Shaping a nanobody against a bacterial cupin

The starting design is a nanobody of 122 residues for which modelling finds no convincing position on its target, a cupin from Candidatus Dactylopiibacterium carminicum. All structures and binding outcomes here are computational estimates, and none has been measured. Residues are numbered sequentially along each chain, not by an antibody scheme.

The target sequence is: METEVEFLGTNEFKTLSNPGVVSTQLLSPHNSLSERVTLTRAVVAPGAIQKRHTHNSSEQIWIAIEGRGTLLLANDATHPITAGDVARFADGEVHGFVNDSEVDFVYLSVTSPPINFSYAYRKES

The starting nanobody, which is the initial working design, is: QVQLQESGGGLVQAGGSLRLSCAVSGSISDIDVMDWYRQAPGKQRELVASLDDDGDTYYADSVKGRFTITRDNAKNTVYLQMNSLKPEDTAVYYCHALKILNLAFGQYDDYWGQGTQVTVSS

Computed backbone of the complex, before any changes:
Amino acid sequence: METEVEFLGTNEFKTLSNPGVVSTQLLSPHNSLSERVTLTRAVVAPGAIQKRHTHNSSEQIWIAIEGRGTLLLANDATHPITAGDVARFADGEVHGFVNDSEVDFVYLSVTSPPINFSYAYRKES
Amino acid sequence: QVQLQESGGGLVQAGGSLRLSCAVSGSISDIDVMDWYRQAPGKQRELVASLDDDGDTYYADSVKGRFTITRDNAKNTVYLQMNSLKPEDTAVYYCHALKILNLAFGQYDDYWGQGTQVTVSS
């Protein structure tokens, strides 16, 4: 098999928005030959809440880049997270987040294996 | 709680047809996406077909024109009609349901069936 180094510029990235969050799809099976991961950058506005949820078929790793907030964990537990921290959520681990600060919280997430949202992306412009 | 039960798999000769069924317990109207995946031995799971709640569909290139995903809301059932089957289609086929909670956060709930074996002989 030929070796293929991929270089993705900003014109390769799809941006998704919901109230309080903007995410940029940096690398996934959608824009890459990689079938192993999704890499996303998210910007979370002050006061925004990501409700507790689980990913039953994937682990997810967060790398905090800027700002701070509070992770929402199983059994109503919480844990602070700030720029420079890393959090790993195994398959089925409860996780959520609240930006209870006054500044944007920026993180990178890696999800493996990826969940295919390809048709959902066709609905977003 | 959503539960999925596949049926309709089996052994078929190349060129033949099968229709897979996925019965959904609970309300199918609460589900944003119904998918079929397949996994051959020693290979990664791959998406085969998707159907959303607006009726939009997606098919992998390897199955376009041969496979059709449909839904019967009255029966809470999703189907995969597989025509012109090839030995390369041999795999365990899984029904998958996706409820999107927040797309930008990548938040979802997902549900998997136990799988049904499709074997295509040459």

The first design makes the substitution G106L in CDR3, the binder's third hypervariable loop, where Gly106 has no assignable contacts. The change is predicted to be harmless but no help. The nanobody still has no settled position, and the working design stays as it is.

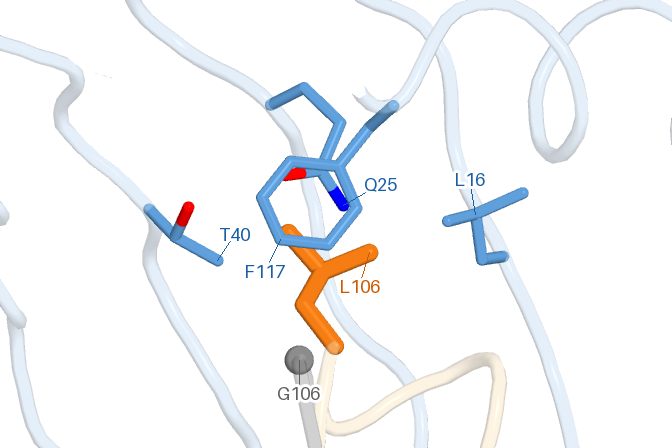
G106L is shown near target Leu16, Gln25, Thr40 and Phe117, with old side chains gray, new ones orange and target residues blue. The close-ups each come from a single predicted structure, whose polar contacts are dashed; the text counts only contacts that most of the models share.

The next design pairs A104G with G106D, again at CDR3 positions without defined partners. The calculation strongly favors it, and it becomes the working design. The nanobody now docks, with Asp106 hydrogen bonding to target Gln60, Tyr107 and Ser109, and through its backbone to His53. Gly104 just brushes the target around Leu16, Asn18 and Ser23. A carboxylate suits that cluster of polar side chains, and glycine may let the loop fit closely, though the pair does not separate these effects.

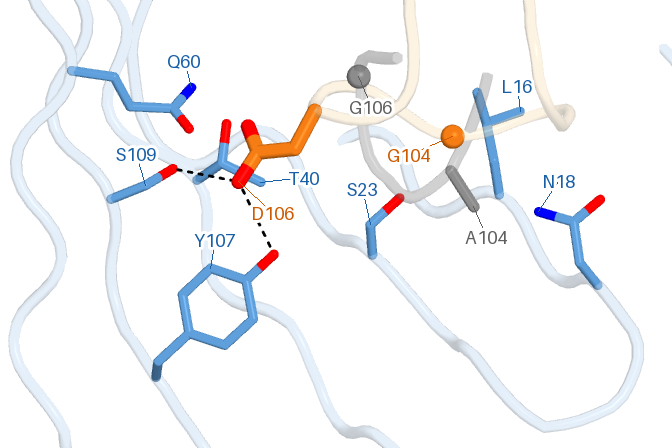
A104G and G106D are shown with target Leu16, Asn18, Ser23, Thr40, Gln60, Tyr107 and Ser109.

D35G, D52Q, L101Y and Y108F are then tried together. Binder Asp35 in CDR1 hydrogen bonds to target Asn116, and Asp52 in CDR2 forms a salt bridge with Arg122. In CDR3, Leu101 rests on target His53, and Tyr108 on His55, Ile115 and Phe117. The set is predicted to be very harmful and is dropped. No reliable pose remains, perhaps because both acidic contacts are removed at once.

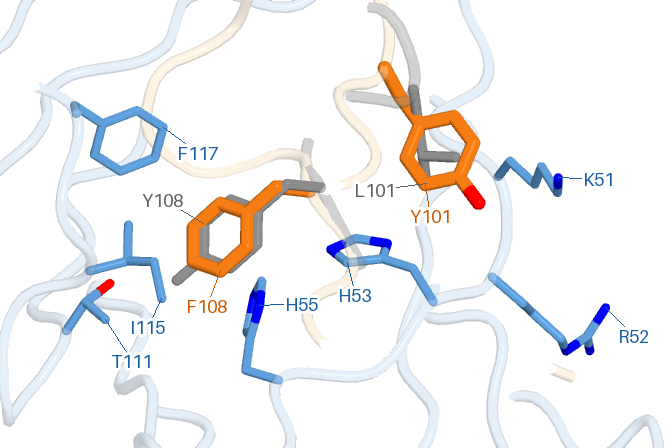
L101Y and Y108F are shown by target Lys51, His53, His55, Ile115 and Phe117.

Another design combines I100V, L101F, Q107E and D109Q in CDR3. The old residues touch target Tyr119, His53 and Gln50 respectively, with Asp109 hydrogen bonded to Thr54 and resting on His53. Strongly favored by the calculation, this becomes the working design. Val100 keeps the contact with target Tyr119, Phe101 covers Lys51 as well as His53, Glu107 gains a hydrogen bond to Gln50, and Gln109 both bonds to and lies against Thr54. Binder Asp56 also gains a salt bridge to target Arg122. Broader packing and added polar contacts probably share the credit.

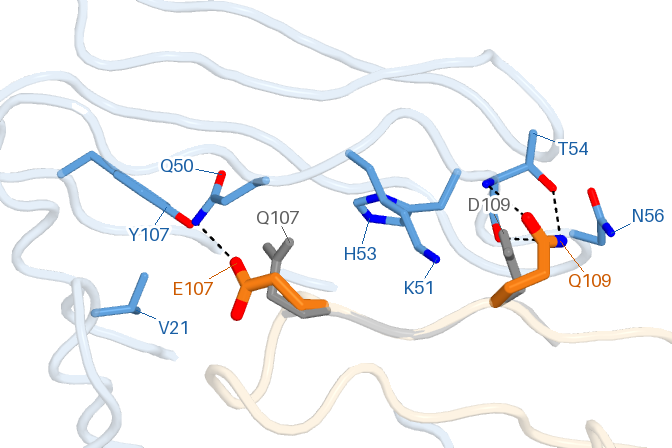
Q107E and D109Q are shown with target Gln50, Lys51, His53, Thr54 and Asn56.

D56G and T57V in CDR2 come next, along with V100A and F105L. Binder Asp56 pairs with target Arg122, Thr57 has no lasting contact, and Val100 touches Tyr119. Phe105 nestles among target Lys14, Leu16, Ser23, Thr24, Gln25, Phe117, Ala120 and Tyr121. The calculation disfavors the combination, which is set aside. Ala100 still reaches target Tyr119, but Gly56 loses Arg122 and Leu105 keeps only Leu16 and Ser23. An underfilled pocket is one plausible cause.

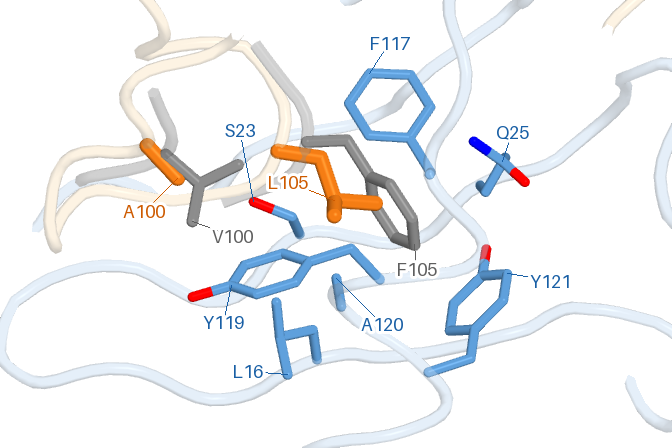
F105L and V100A are shown with target Leu16, Ser23, Gln25, Phe117, Tyr119 and Tyr121.

The following design restores starting residues through G104A and Q109D. Binder Gly104 skims target Leu16, Asn18, Val21 and Ser23, while Gln109 bonds to Thr54. The pair is predicted to be very harmful and is not kept. Ala104 presses against target Leu16, Ser17 and Asn18, and Asp109 retains only the bond to the backbone of Thr54. Neighboring binder Leu103 loses its hold on target Asn18 and Val21, suggesting that even a methyl group may displace the loop.

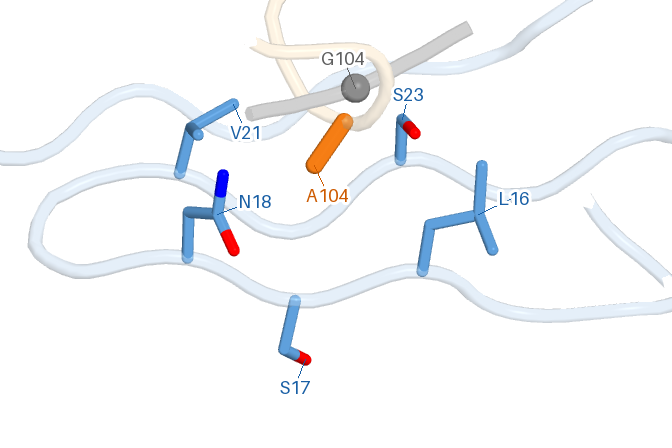
G104A is shown beside target Leu16, Ser17, Asn18, Val21 and Ser23.

L98P alters a CDR3 leucine that lies against target Ile115 and Tyr119. The calculation strongly disfavors it, so leucine stays. The variant has no dependable pose. Proline removes a backbone NH and restricts the chain, so it probably distorts the base of the loop as well as giving up hydrophobic contact.

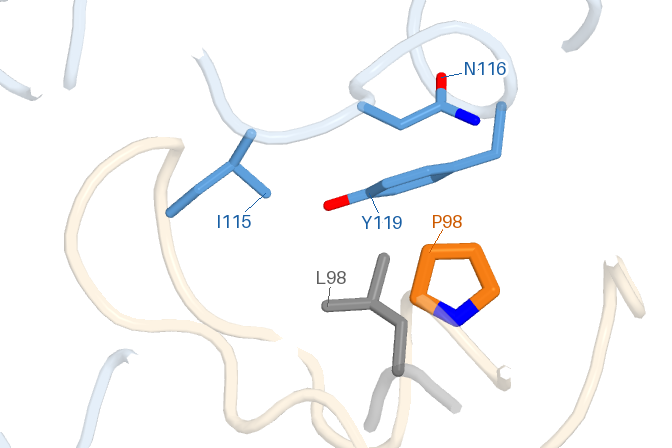
L98P is shown near target Ile115, Asn116 and Tyr119.

G104I puts a branched side chain where the binder's glycine grazes target Leu16, Asn18, Val21 and Ser23. This is predicted to be very harmful, and glycine is retained. Ile104 touches target Val21, but binder Leu103 again loses its backbone bond to Asn18, and more distant contacts with Ile115 and Arg122 are lost too. Together with the alanine variants, this suggests that the position needs glycine's small size or backbone freedom.

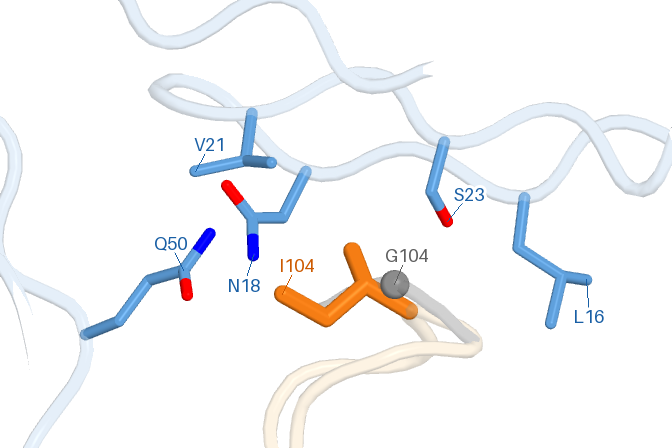
G104I is shown with target Leu16, Asn18, Val21, Ser23 and Gln50.

F105G removes the binder ring held between target Leu16, Gln25, Phe117, Tyr121 and their neighbors. The design is strongly disfavored by the calculation and discarded. Gly105 makes only faint contact with target Gln25 and Phe117, and the binder's framework loses hydrogen bonds to Asn116 and Ser57. Because this substitution stands alone, it is good evidence that the ring anchors the modelled complex.

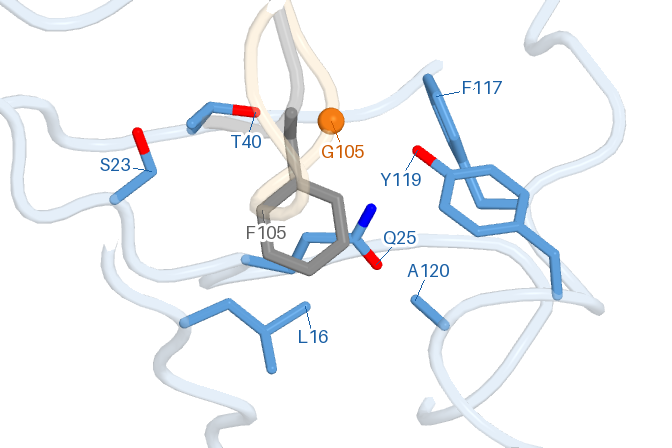
F105G is shown among target Leu16, Ser23, Gln25, Phe117 and Ala120.

E107D and Y108I shorten a glutamate bonded to target Gln50 and replace a tyrosine lying on His55, Ile115 and Phe117. Together they are predicted to do considerable harm, and neither is kept. Asp107 still touches target Gln50 but no longer hydrogen bonds to it, presumably for lack of reach. Ile108 keeps the tyrosine's partners, yet other binder residues lose contacts with target Ile115 and Asn116, hinting at a shifted fit.

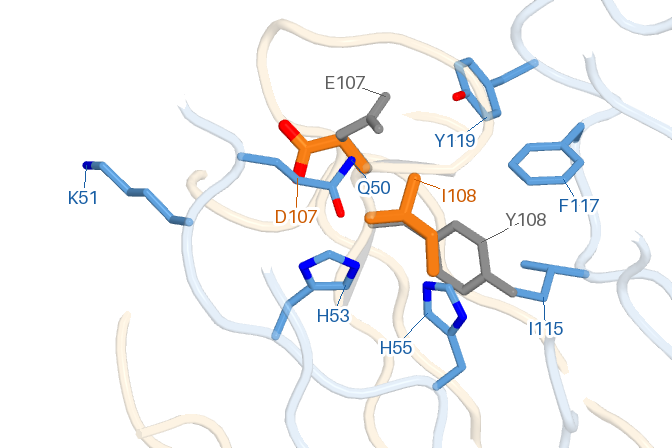
E107D and Y108I are shown with target Gln50, His53, His55, Ile115 and Phe117.

A further design carries V100Y, L103V, F105D and Y108N. Binder Val100 touches target Tyr119, Leu103 touches Asn18 and Val21, and Phe105 and Tyr108 both meet Phe117 within their wider patches. The calculation strongly disfavors the set, leaving the working design unchanged. No credible pose is found. Exchanging both aromatic rings for small polar groups probably removes much of the hydrophobic contact, although the other substitutions may contribute.

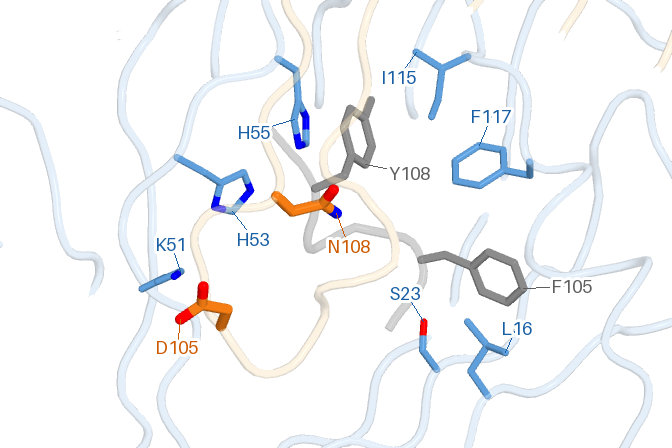
F105D and Y108N are laid onto the earlier pose, by target Leu16, Ser23, His55, Ile115 and Phe117.

Next come S50G, T57P, L103S and D110N. Binder Ser50 hydrogen bonds to target Asn116, Thr57 has no regular partner, Leu103 sits on Val21 with its backbone bonded to Asn18, and Asp110 bonds to Asn56. This group is predicted to be very harmful and is abandoned. Asn110 preserves the bonds to target Asn56, but Gly50 loses Asn116, and Ser103 trades its contacts for a backbone bond to Ser23. Those losses, or strain from proline in CDR2, could explain the result.

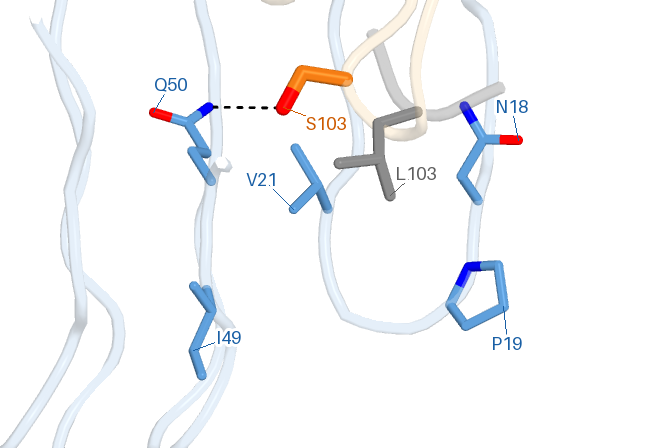
L103S is shown near target Asn18, Pro19, Val21, Ile49 and Gln50.

V100R and F105W enlarge the binder's valine on target Tyr119 and its phenylalanine in the pocket by Leu16 and Phe117. The calculation disfavors the pair, and it is not carried forward. Arg100 still touches target Tyr119, while Trp105 keeps the pocket contacts and adds hydrogen bonds to the backbone of Lys14 and Ser23. However, binder Asp106 loses its backbone bond to target His53, and its bonding to Gln60 changes. The extra bulk may push this neighbor out of place.

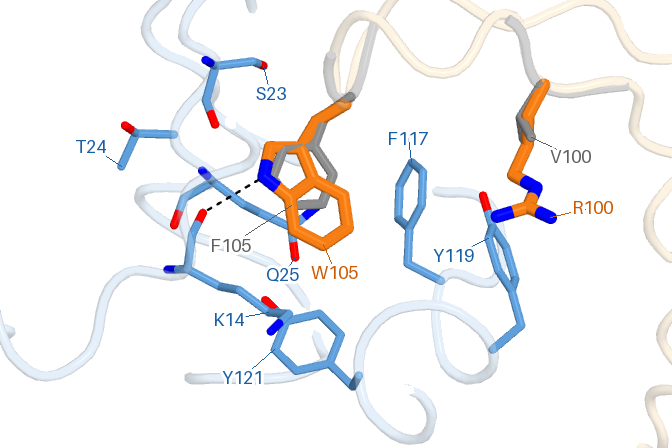
V100R and F105W are shown with target Lys14, Ser23, Gln25, Phe117, Tyr119 and Tyr121.

V33W, Y58E, H96Y and L98Y form the next design. Binder Val33 in CDR1 touches target Tyr119, Tyr58 in CDR2 grazes Arg122, His96 touches Ile115, and Leu98 spans Ile115 and Tyr119. The combination is strongly disfavored by the calculation and dropped. Glu58 gains a salt bridge to target Arg122, and Trp33 and Tyr98 keep the old partners, but Tyr96 scarcely reaches Ile115. Binder Asp35 and Tyr37 lose their bonds to target Asn116, so the larger rings may crowd this surface.

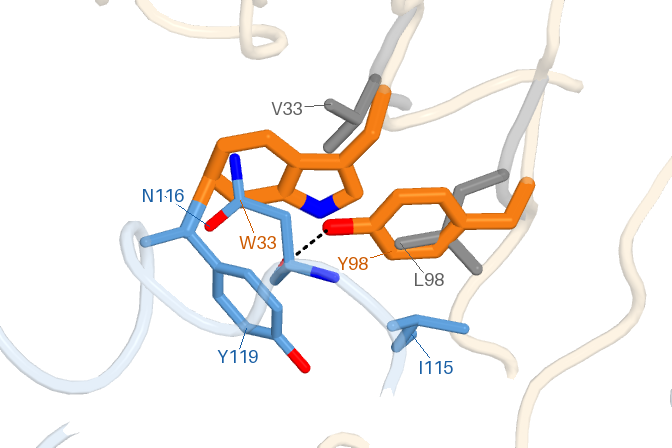
V33W and L98Y are shown against target Ile115, Asn116 and Tyr119.

D106L replaces the binder aspartate that hydrogen bonds to target Gln60, Tyr107 and Ser109. It is predicted to be harmful, so aspartate remains. Leu106 lies against target Thr40 and Tyr107 and keeps the backbone bond to His53, but its side chain cannot hydrogen bond. Leucine also failed to help in the starting design, which supports the inference that this site prefers a polar partner.

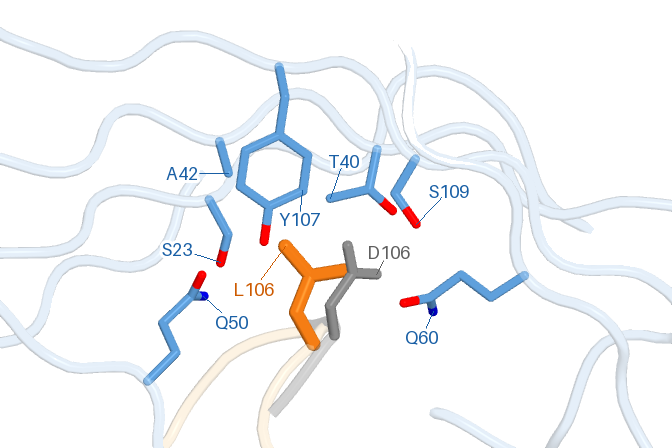
D106L is shown with target Thr40, Gln50, Gln60, Tyr107 and Ser109.

In CDR2, D52E and Y58L change an aspartate paired with target Arg122 and a tyrosine that only grazes it. The pair is predicted to be helpful and enters the working design. Glu52 keeps the salt bridge and also lies against target Tyr119, while Leu58 lightly touches Ser118. The longer acid plausibly adds packing without sacrificing charge, though its effect is not isolated.

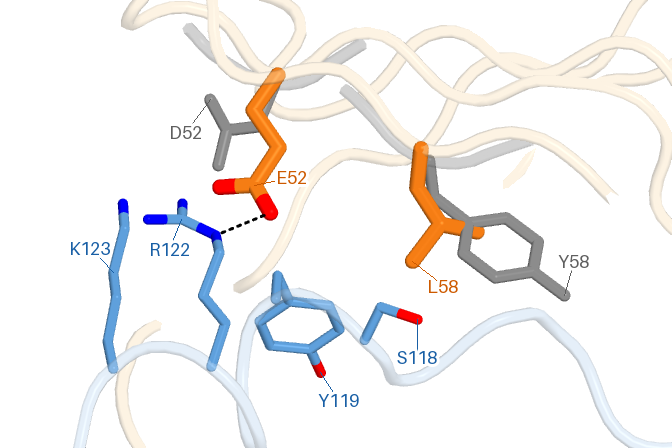
D52E and Y58L are shown with target Ser118, Tyr119, Arg122 and Lys123.

D56Y replaces a CDR2 aspartate that now rests against target Arg122 without a salt bridge. The calculation favors the substitution, and it is kept. Tyr56 touches the same arginine, so the list of partners alone does not explain the gain. An aromatic ring may cover the flat guanidinium group better while binder Glu52 and Asp54 supply the negative charge.

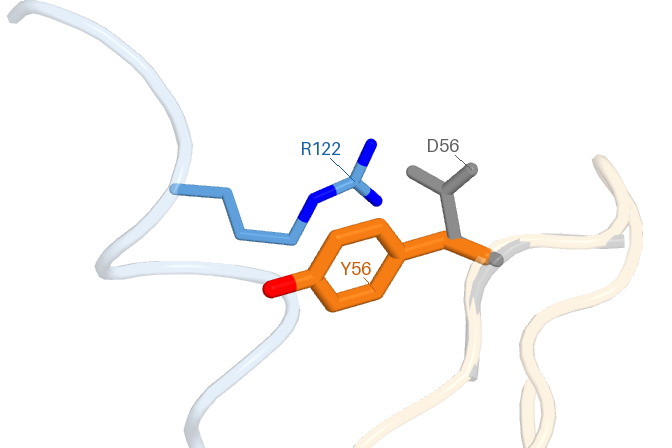
D56Y is shown beside target Arg122.

This design is the best overall, with a confidently modelled interface and far better predicted binding than the start. It carries D52E, D56Y, Y58L, I100V, L101F, A104G, G106D, Q107E and D109Q.

Its sequence is: QVQLQESGGGLVQAGGSLRLSCAVSGSISDIDVMDWYRQAPGKQRELVASLEDDGYTLYADSVKGRFTITRDNAKNTVYLQMNSLKPEDTAVYYCHALKVFNLGFDEYQDYWGQGTQVTVSS

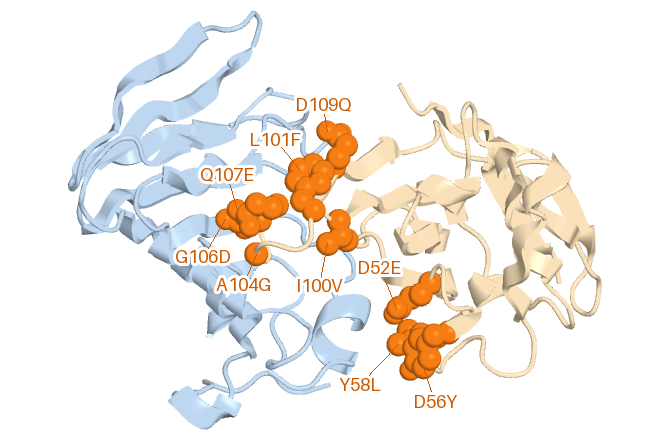
The final complex is shown with the target pale blue, the binder pale orange and the changed side chains as orange spheres.

Against this cupin, the predictions favor a CDR3 with glycine at 104, phenylalanine at 105 to fill the pocket by target Leu16 and Phe117, and aspartate at 106 to bond with target Gln60, Tyr107 and Ser109. Single substitutions support each of these, as well as tyrosine at binder position 56 against target Arg122 and leucine over proline at 98.

Grouped substitutions give less certain support for binder Phe101 and Tyr108 against the target's histidines, Leu103 on target Val21, and Glu107 and Gln109 reaching target Gln50 and Thr54. They also favor keeping polar partners for target Asn116 and an acid at binder position 52 for Arg122. The calculations discourage any side chain at 104, proline at 98, a small residue at 105, a hydrophobic one at 106 and, more tentatively, bulky additions facing target Ile115 and Tyr119.